# Minibinder substitutions against a LAGLIDADG homing endonuclease domain protein

The target is a homing endonuclease LAGLIDADG domain-containing protein from Bacteria candidate phyla.

Target sequence: MLLSGEYIAGFVDGEGCFSITIGKHHTTKNRLDPRLNFEIELRGDDREVLEMIAETLGCGRIYELNYDRYGWYPHVKLKISGIKDIAEKIIPFFRKYSLFAKKRFSFEIFCQAAKVFEDKQHLTKEGIEKLIYLKTQMNKYSSRSSIRQGAGKPRARREES

Starting binder sequence: GEIEMRFRFRLRGREFELVLSAPRGRRFSLREIERLARENHRRFRRFDRRLLRFRRENKNLSEREKEAIQEAFAEAGRLYRRILALLFGS

Co-folded model of the target and the binder:
Amino acid sequence: MLLSGEYIAGFVDGEGCFSITIGKHHTTKNRLDPRLNFEIELRGDDREVLEMIAETLGCGRIYELNYDRYGWYPHVKLKISGIKDIAEKIIPFFRKYSLFAKKRFSFEIFCQAAKVFEDKQHLTKEGIEKLIYLKTQMNKYSSRSSIRQGAGKPRARREES
Amino acid sequence: GEIEMRFRFRLRGREFELVLSAPRGRRFSLREIERLARENHRRFRRFDRRLLRFRRENKNLSEREKEAIQEAFAEAGRLYRRILALLFGS
């Protein structure tokens, strides 16, 4: 089932997260591995809406997350991290269906980061320095509200509503 | 105070209602706006979950009924975005 752009933009205003991660390269010592991510993380009983969003966006993978060591409900996460999907699908979508407030600012910084990747500068010293700066700016406005609302709470029984 | 905006959808004897709140005629603090945004989001998600459950549990929906449910999601989305505009974009 396909969802409207208005629905998805509204959903992402509340539940979505744009992020820049800069980790270590798994096979090359002391090399950084920057990545861009668009994610929605929900409690596991909300998998169906993530499937519908992924179908409508035409991209993304859904992961199951186990939080048993914290006593929390399992979660599900929709994640898009490939620069092709981000540049061709995610960014054009939210330029058409605008986001609000902190999410809008987070999205605009995300677009600047995507340009560094599109210009193939994300592995240069200058590009990585820019991505670190953008990540710092994005963290001021980035919200993982869906993650914080679900992941930080003790596990509770599933309720009908 | 606050105003409420409502959307109701009925199908096969079931009623689904979305009620969202926005400020009226006074300046709200950032904390108050964040509270309204969280409450509105919880209500939007509850409507969403109830309608998704209904769709899943009714395997014999006609094509016209499936289209009505899709339009109900779209109307809920439009209302929610209107509320976000009143909270953050005015």

All structures and binding effects here are a model's predictions, plausible guesses rather than measurements.

1. The binder mutant D48N, Q70V, R81L scores below the parent sequence (the best design so far, here the starting one). In the parent, D48 on helix 1 hydrogen-bonds to target Y7, while Q70 on helix 2 touches target M1 and bonds to the backbone of L2. R81 lies against target E6, A9, G10 and F100, with a salt bridge to D13 and a hydrogen bond to the S98 backbone. The mutant cannot be placed reliably, perhaps because valine and leucine side chains cannot form those polar links.

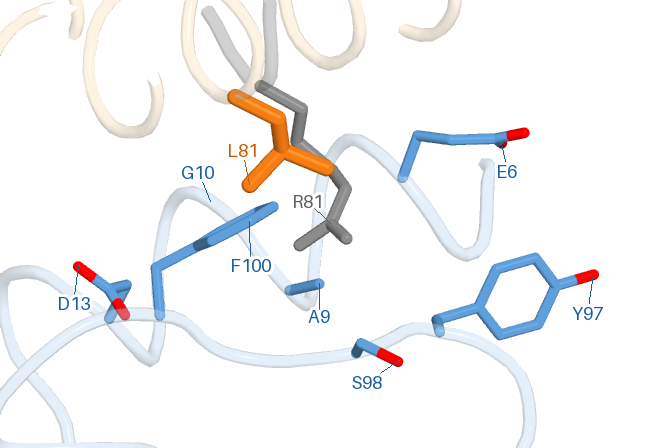
R81L near target E6, D13, S98 and F100, with the old side chain in gray, the new one in orange and target residues in blue. Only one of the repeated predictions is pictured each time, with dashes for its possible hydrogen bonds; a bond that most other predictions lack is treated as absent in the text.

2. With L52F and R55A, both on helix 1, the predicted effect is negative. The parent's L52 rests on V49 and M52 in a target helix, and its R55 reaches target M1. No dependable binding mode emerges. Phenylalanine may fit that hydrophobic patch poorly, and alanine is probably too short to reach M1.

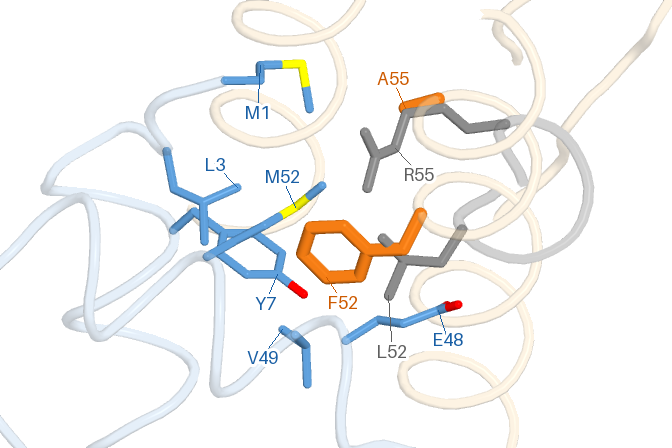
L52F and R55A with target M1, E48, V49 and M52.

3. Y80N with L84K, on helix 2, scores far below the parent sequence. Y80 normally covers target G10, and L84 lies against target D13 and F100. The mutant's placement is uncertain, but glycine leaves room for a large ring that asparagine would hardly fill. Lysine might pair with D13, yet it also brings charge beside the nonpolar F100.

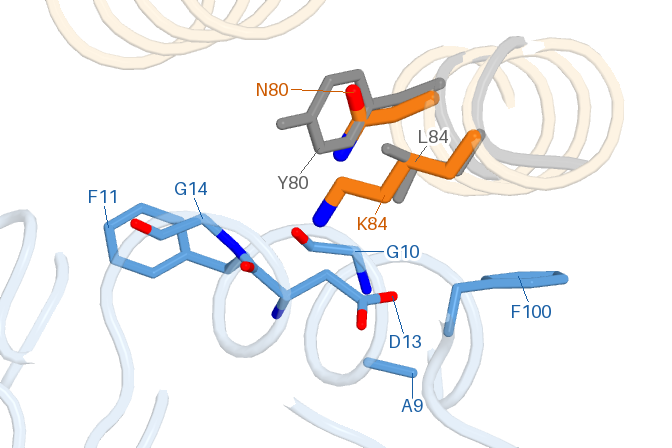
Y80N and L84K laid onto the parent's pose, near target G10, D13 and F100.

4. The predicted effect of R45E, R53Y and A85L is strongly negative. In the parent, R45 touches target F11 and E15 and forms a salt bridge with D46, R53 pairs with target E160, and A85 sits against target F100. The model finds no convincing complex. Glutamate at 45 would face acidic neighbours, a likely source of repulsion, though the lost charge at 53 or extra bulk at 85 could also matter.

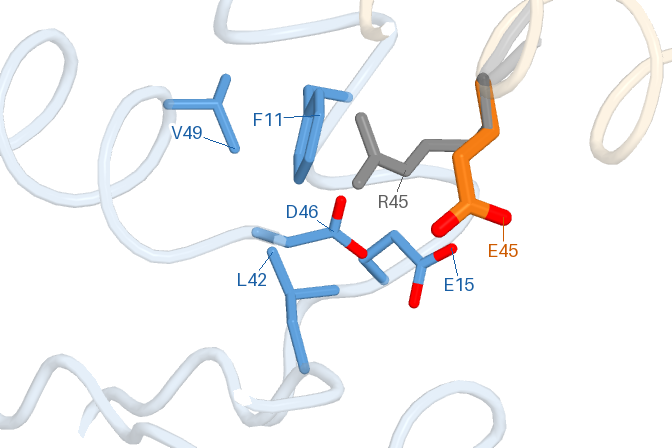
R45E laid onto the parent's pose, near target F11, E15 and D46.

5. The mutant A37F, R55Y scores far above the parent sequence. A37 on helix 1 has no lasting contact, whereas F37 reaches A101 in a target loop. Y55 touches target M1, as arginine did. Elsewhere, binder R81 gains contact with target Y97 and loses its salt bridge to D13. The added hydrophobic contact at 37 is a plausible cause, although the substitutions are not separated. Both carry forward.

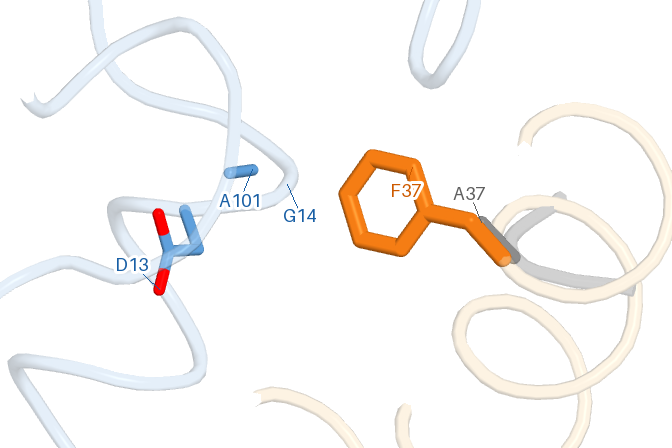
A37F with target D13, G14 and A101.

6. R46L together with Y55L has a strongly negative predicted effect. Binder R46 has no regular partner on the target, and Y55 touches target M1. The mutant has no trustworthy pose. Leucine may reach M1 less well than tyrosine or arginine, or R46 may help indirectly through its charge; the contacts do not settle it.

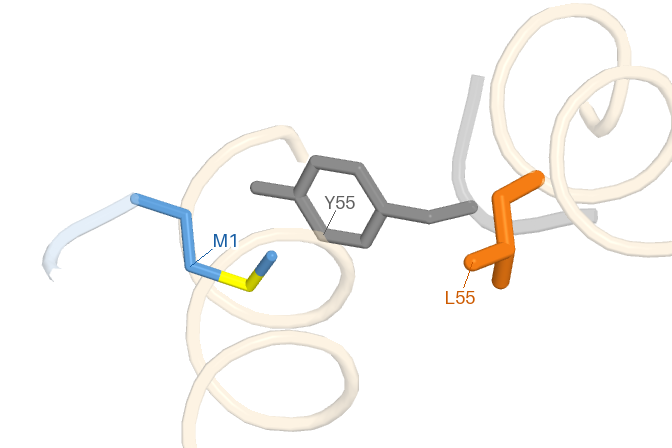
Y55L laid onto the parent's pose, beside target M1.

7. Combining F44W and R78K puts the score far below that of the parent sequence. W44 keeps phenylalanine's contacts with target Y7 and F11 and adds G10. K78 still touches target E6, while binder R81 loses target Y97. So little changes that the contacts do not explain the drop, though tryptophan may be too bulky against this target helix.

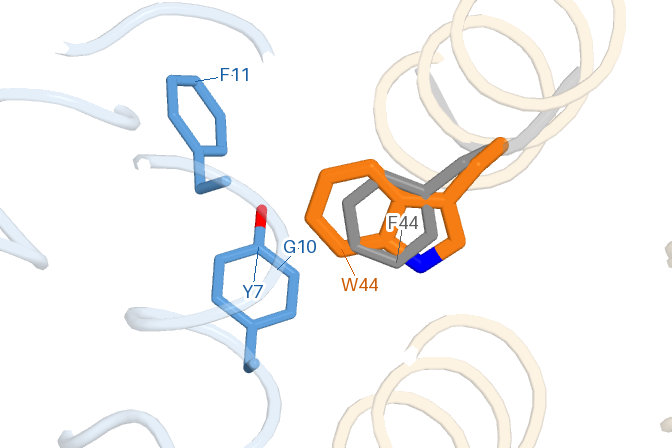
F44W with target Y7, G10 and F11.

8. For E63R and E67R, the predicted effect is neutral. Neither helix 2 position engages the target steadily, before or after, and binder R56 merely adds a packing contact with target E48. Charge away from the interface appears to matter little here. The parent sequence is kept.

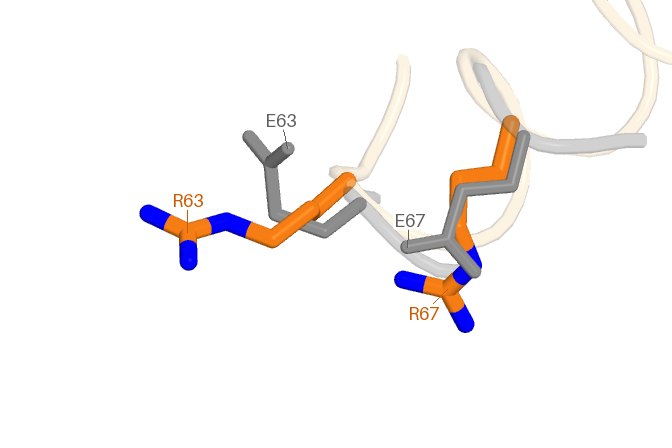
E63R and E67R, with no target residue close enough to be drawn.

9. The mutant D48F, L52V scores far below the parent sequence. F48 spreads over target L3, Y7, F11, V49 and I53, and a backbone hydrogen bond to Y7 replaces that of the aspartate. V52 keeps target E48 and M52 but loses V49. Binder H41, F44 and A76 gain contacts around target Y7 and F11, while binder R56 loses its salt bridge to target E48 and Q70 stops packing against target M1. The large ring may shift the binder, trading useful contacts for less useful ones.

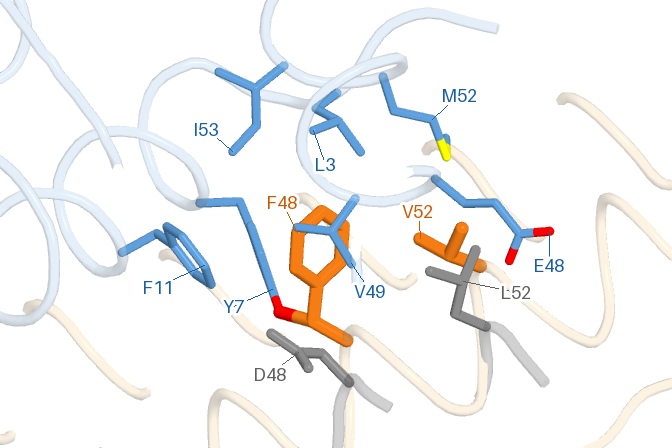
D48F and L52V with target L3, Y7, F11, V49 and M52.

10. Y55R with F88Y has a positive predicted effect. The restored R55 still touches target M1, and Y88 on helix 2 lies on target F100 and A101, as phenylalanine did. Binder F37 now also meets target D13. A hydroxyl may suit this edge of the interface, but the nearly unchanged contacts do not show which substitution helps. This mutant becomes the parent sequence.

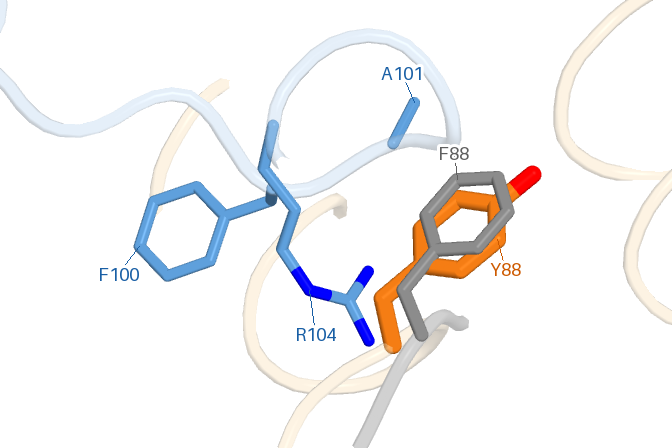
F88Y with target F100, A101 and R104.

11. R50A, F73L and A76S together score above the parent sequence. Position 50 has no stable contact with either side chain. L73 retains target Y7 but gives up M1 and L3, and S76 just grazes Y7. Along helix 1, binder E34 gains target K102 and F37 gains target G14. A smaller residue at 73 may let the binder settle closer at that far end. All three substitutions are kept.

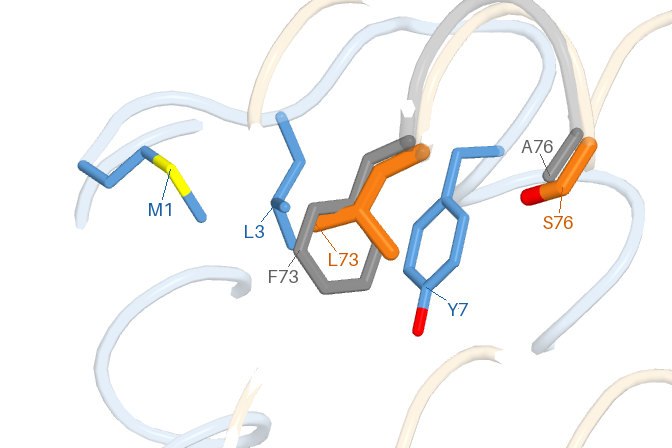
F73L and A76S with target M1, L3 and Y7.

12. The predicted effect is strongly negative for L52E with Y88R. Binder L52 normally covers target V49 and M52, and Y88 covers target F100 and A101. The mutant's position on the target is unresolved. Both substitutions put charge on nonpolar surface, and each may meet a like charge: target E48 near binder 52, and target K102 and R104 near binder 88.

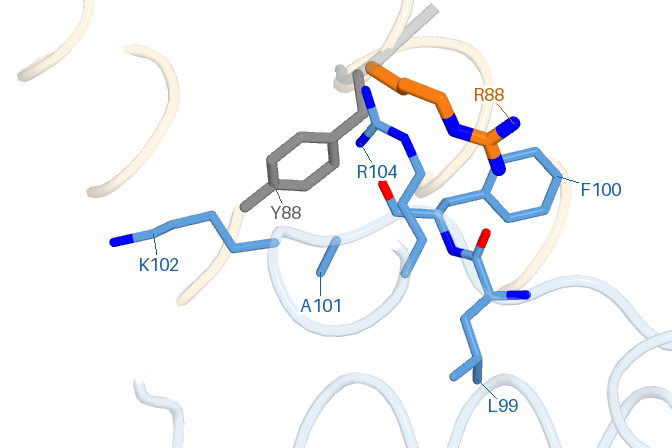
Y88R laid onto the parent's pose, near target F100, A101, K102 and R104.

13. Reverting two positions with F37A and Y88F gives a score below the parent sequence. Alanine loses the ring's contacts with target D13, G14 and A101, and binder E34 loses target K102. F88 keeps target F100 and A101. This again suggests that F37 is useful, although the missing hydroxyl at 88 may contribute.

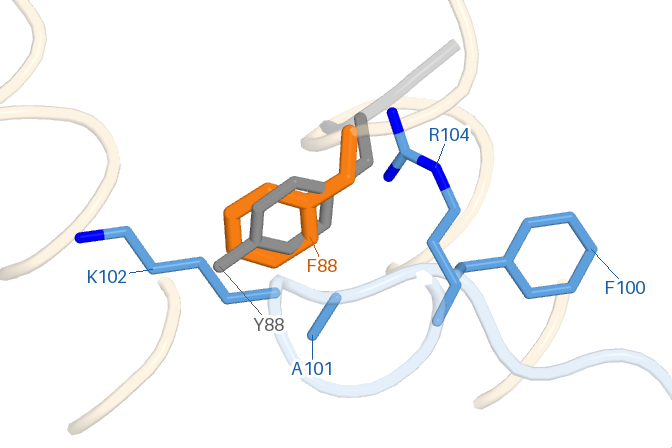
Y88F with target F100, A101, K102 and R104.

14. L30K paired with F37E scores far below the parent sequence. Binder L30 makes no consistent target contact, whereas F37 sits on target D13, G14 and A101. No reliable pose is found. Glutamate would remove the ring and bring negative charge next to D13, which seems the likelier problem, though L30K could disturb the binder itself.

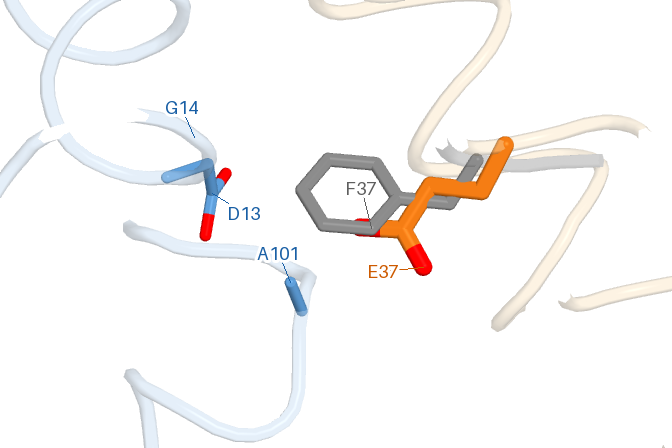
F37E laid onto the parent's pose, near target D13, G14 and A101.

15. With R45G and R81E, the predicted effect is strongly negative. The parent's R45 lies on target F11 and forms salt bridges with E15 and D46. Its R81 touches target E6, A9 and F100 and bonds to the S98 backbone. The mutant cannot be docked with confidence. Glycine removes the charge pairing and may weaken helix 1, while glutamate at 81 would face the acidic target E6.

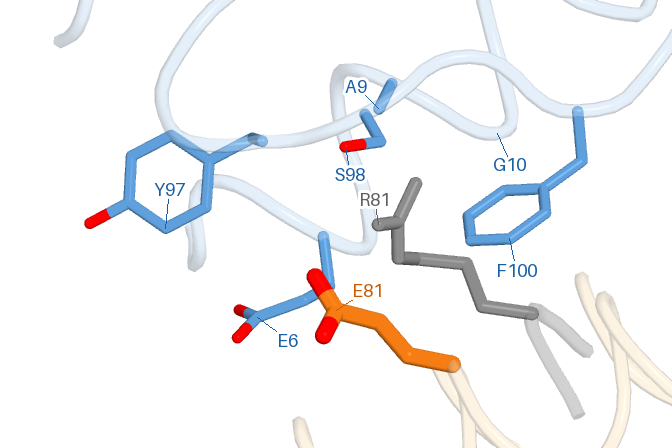
R81E with target E6, A9, S98 and F100.

16. The mutant E34P, F37Y scores far below the parent sequence. P34 loses glutamate's contact with target K102. Y37 keeps target A101 but now hydrogen-bonds to the backbone of D13 and G14, where phenylalanine packed. Proline may distort helix 1, or the hydroxyl may displace the ring, so tyrosine alone cannot be judged.

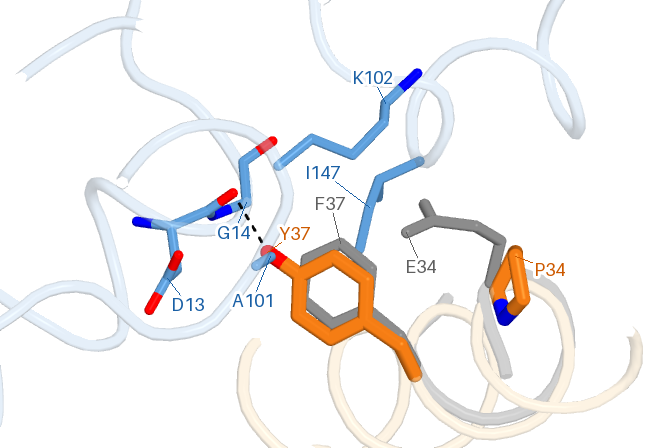
E34P and F37Y with target D13, G14, A101 and K102.

The best design overall is mutant 11, which carries A37F, R50A, F73L, A76S and F88Y relative to the start. It scores far above the starting design, and its interface is predicted with confidence.

Final binder sequence: GEIEMRFRFRLRGREFELVLSAPRGRRFSLREIERLFRENHRRFRRFDRALLRFRRENKNLSEREKEAIQEALAESGRLYRRILALLYGS

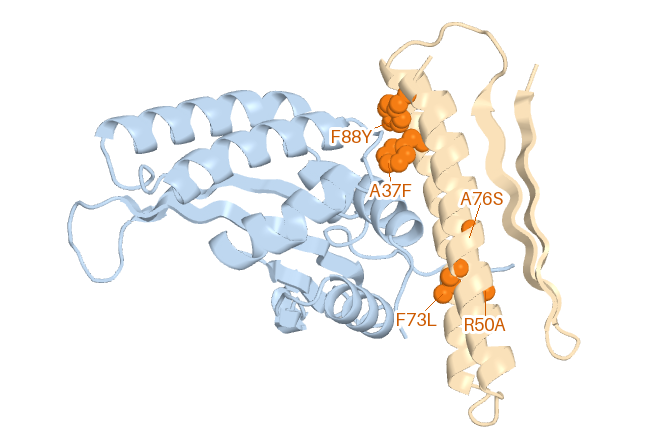
The final complex, with the target in pale blue, the binder in pale orange and side chains that differ from the start as orange spheres.

The predictions favor a binder that covers the target helix from E6 to E15, and the F100 and A101 loop, with well-fitted nonpolar side chains. On the binder, these are phenylalanine at 37 and 44, tyrosine at 80 and 88, and leucine at 73 and 84, with leucine at 52 on target V49 and M52. Polar anchors complete the interface: binder H41 to target E15, R45 to E15 and D46, R49 to D46, R56 to E48, D48 to Y7, and Q70 and R81 to loop backbones.

Because every mutant combines substitutions, the preferences at single positions are inferred. The predictions favor keeping the arginines at 45 and 81, and avoiding acidic residues at 37, 45, 52 and 81, positive charge at 84 and 88, and proline at 34. Larger rings at 44, 48 and 52 also appear only in lower-scoring mutants, even where they add contacts.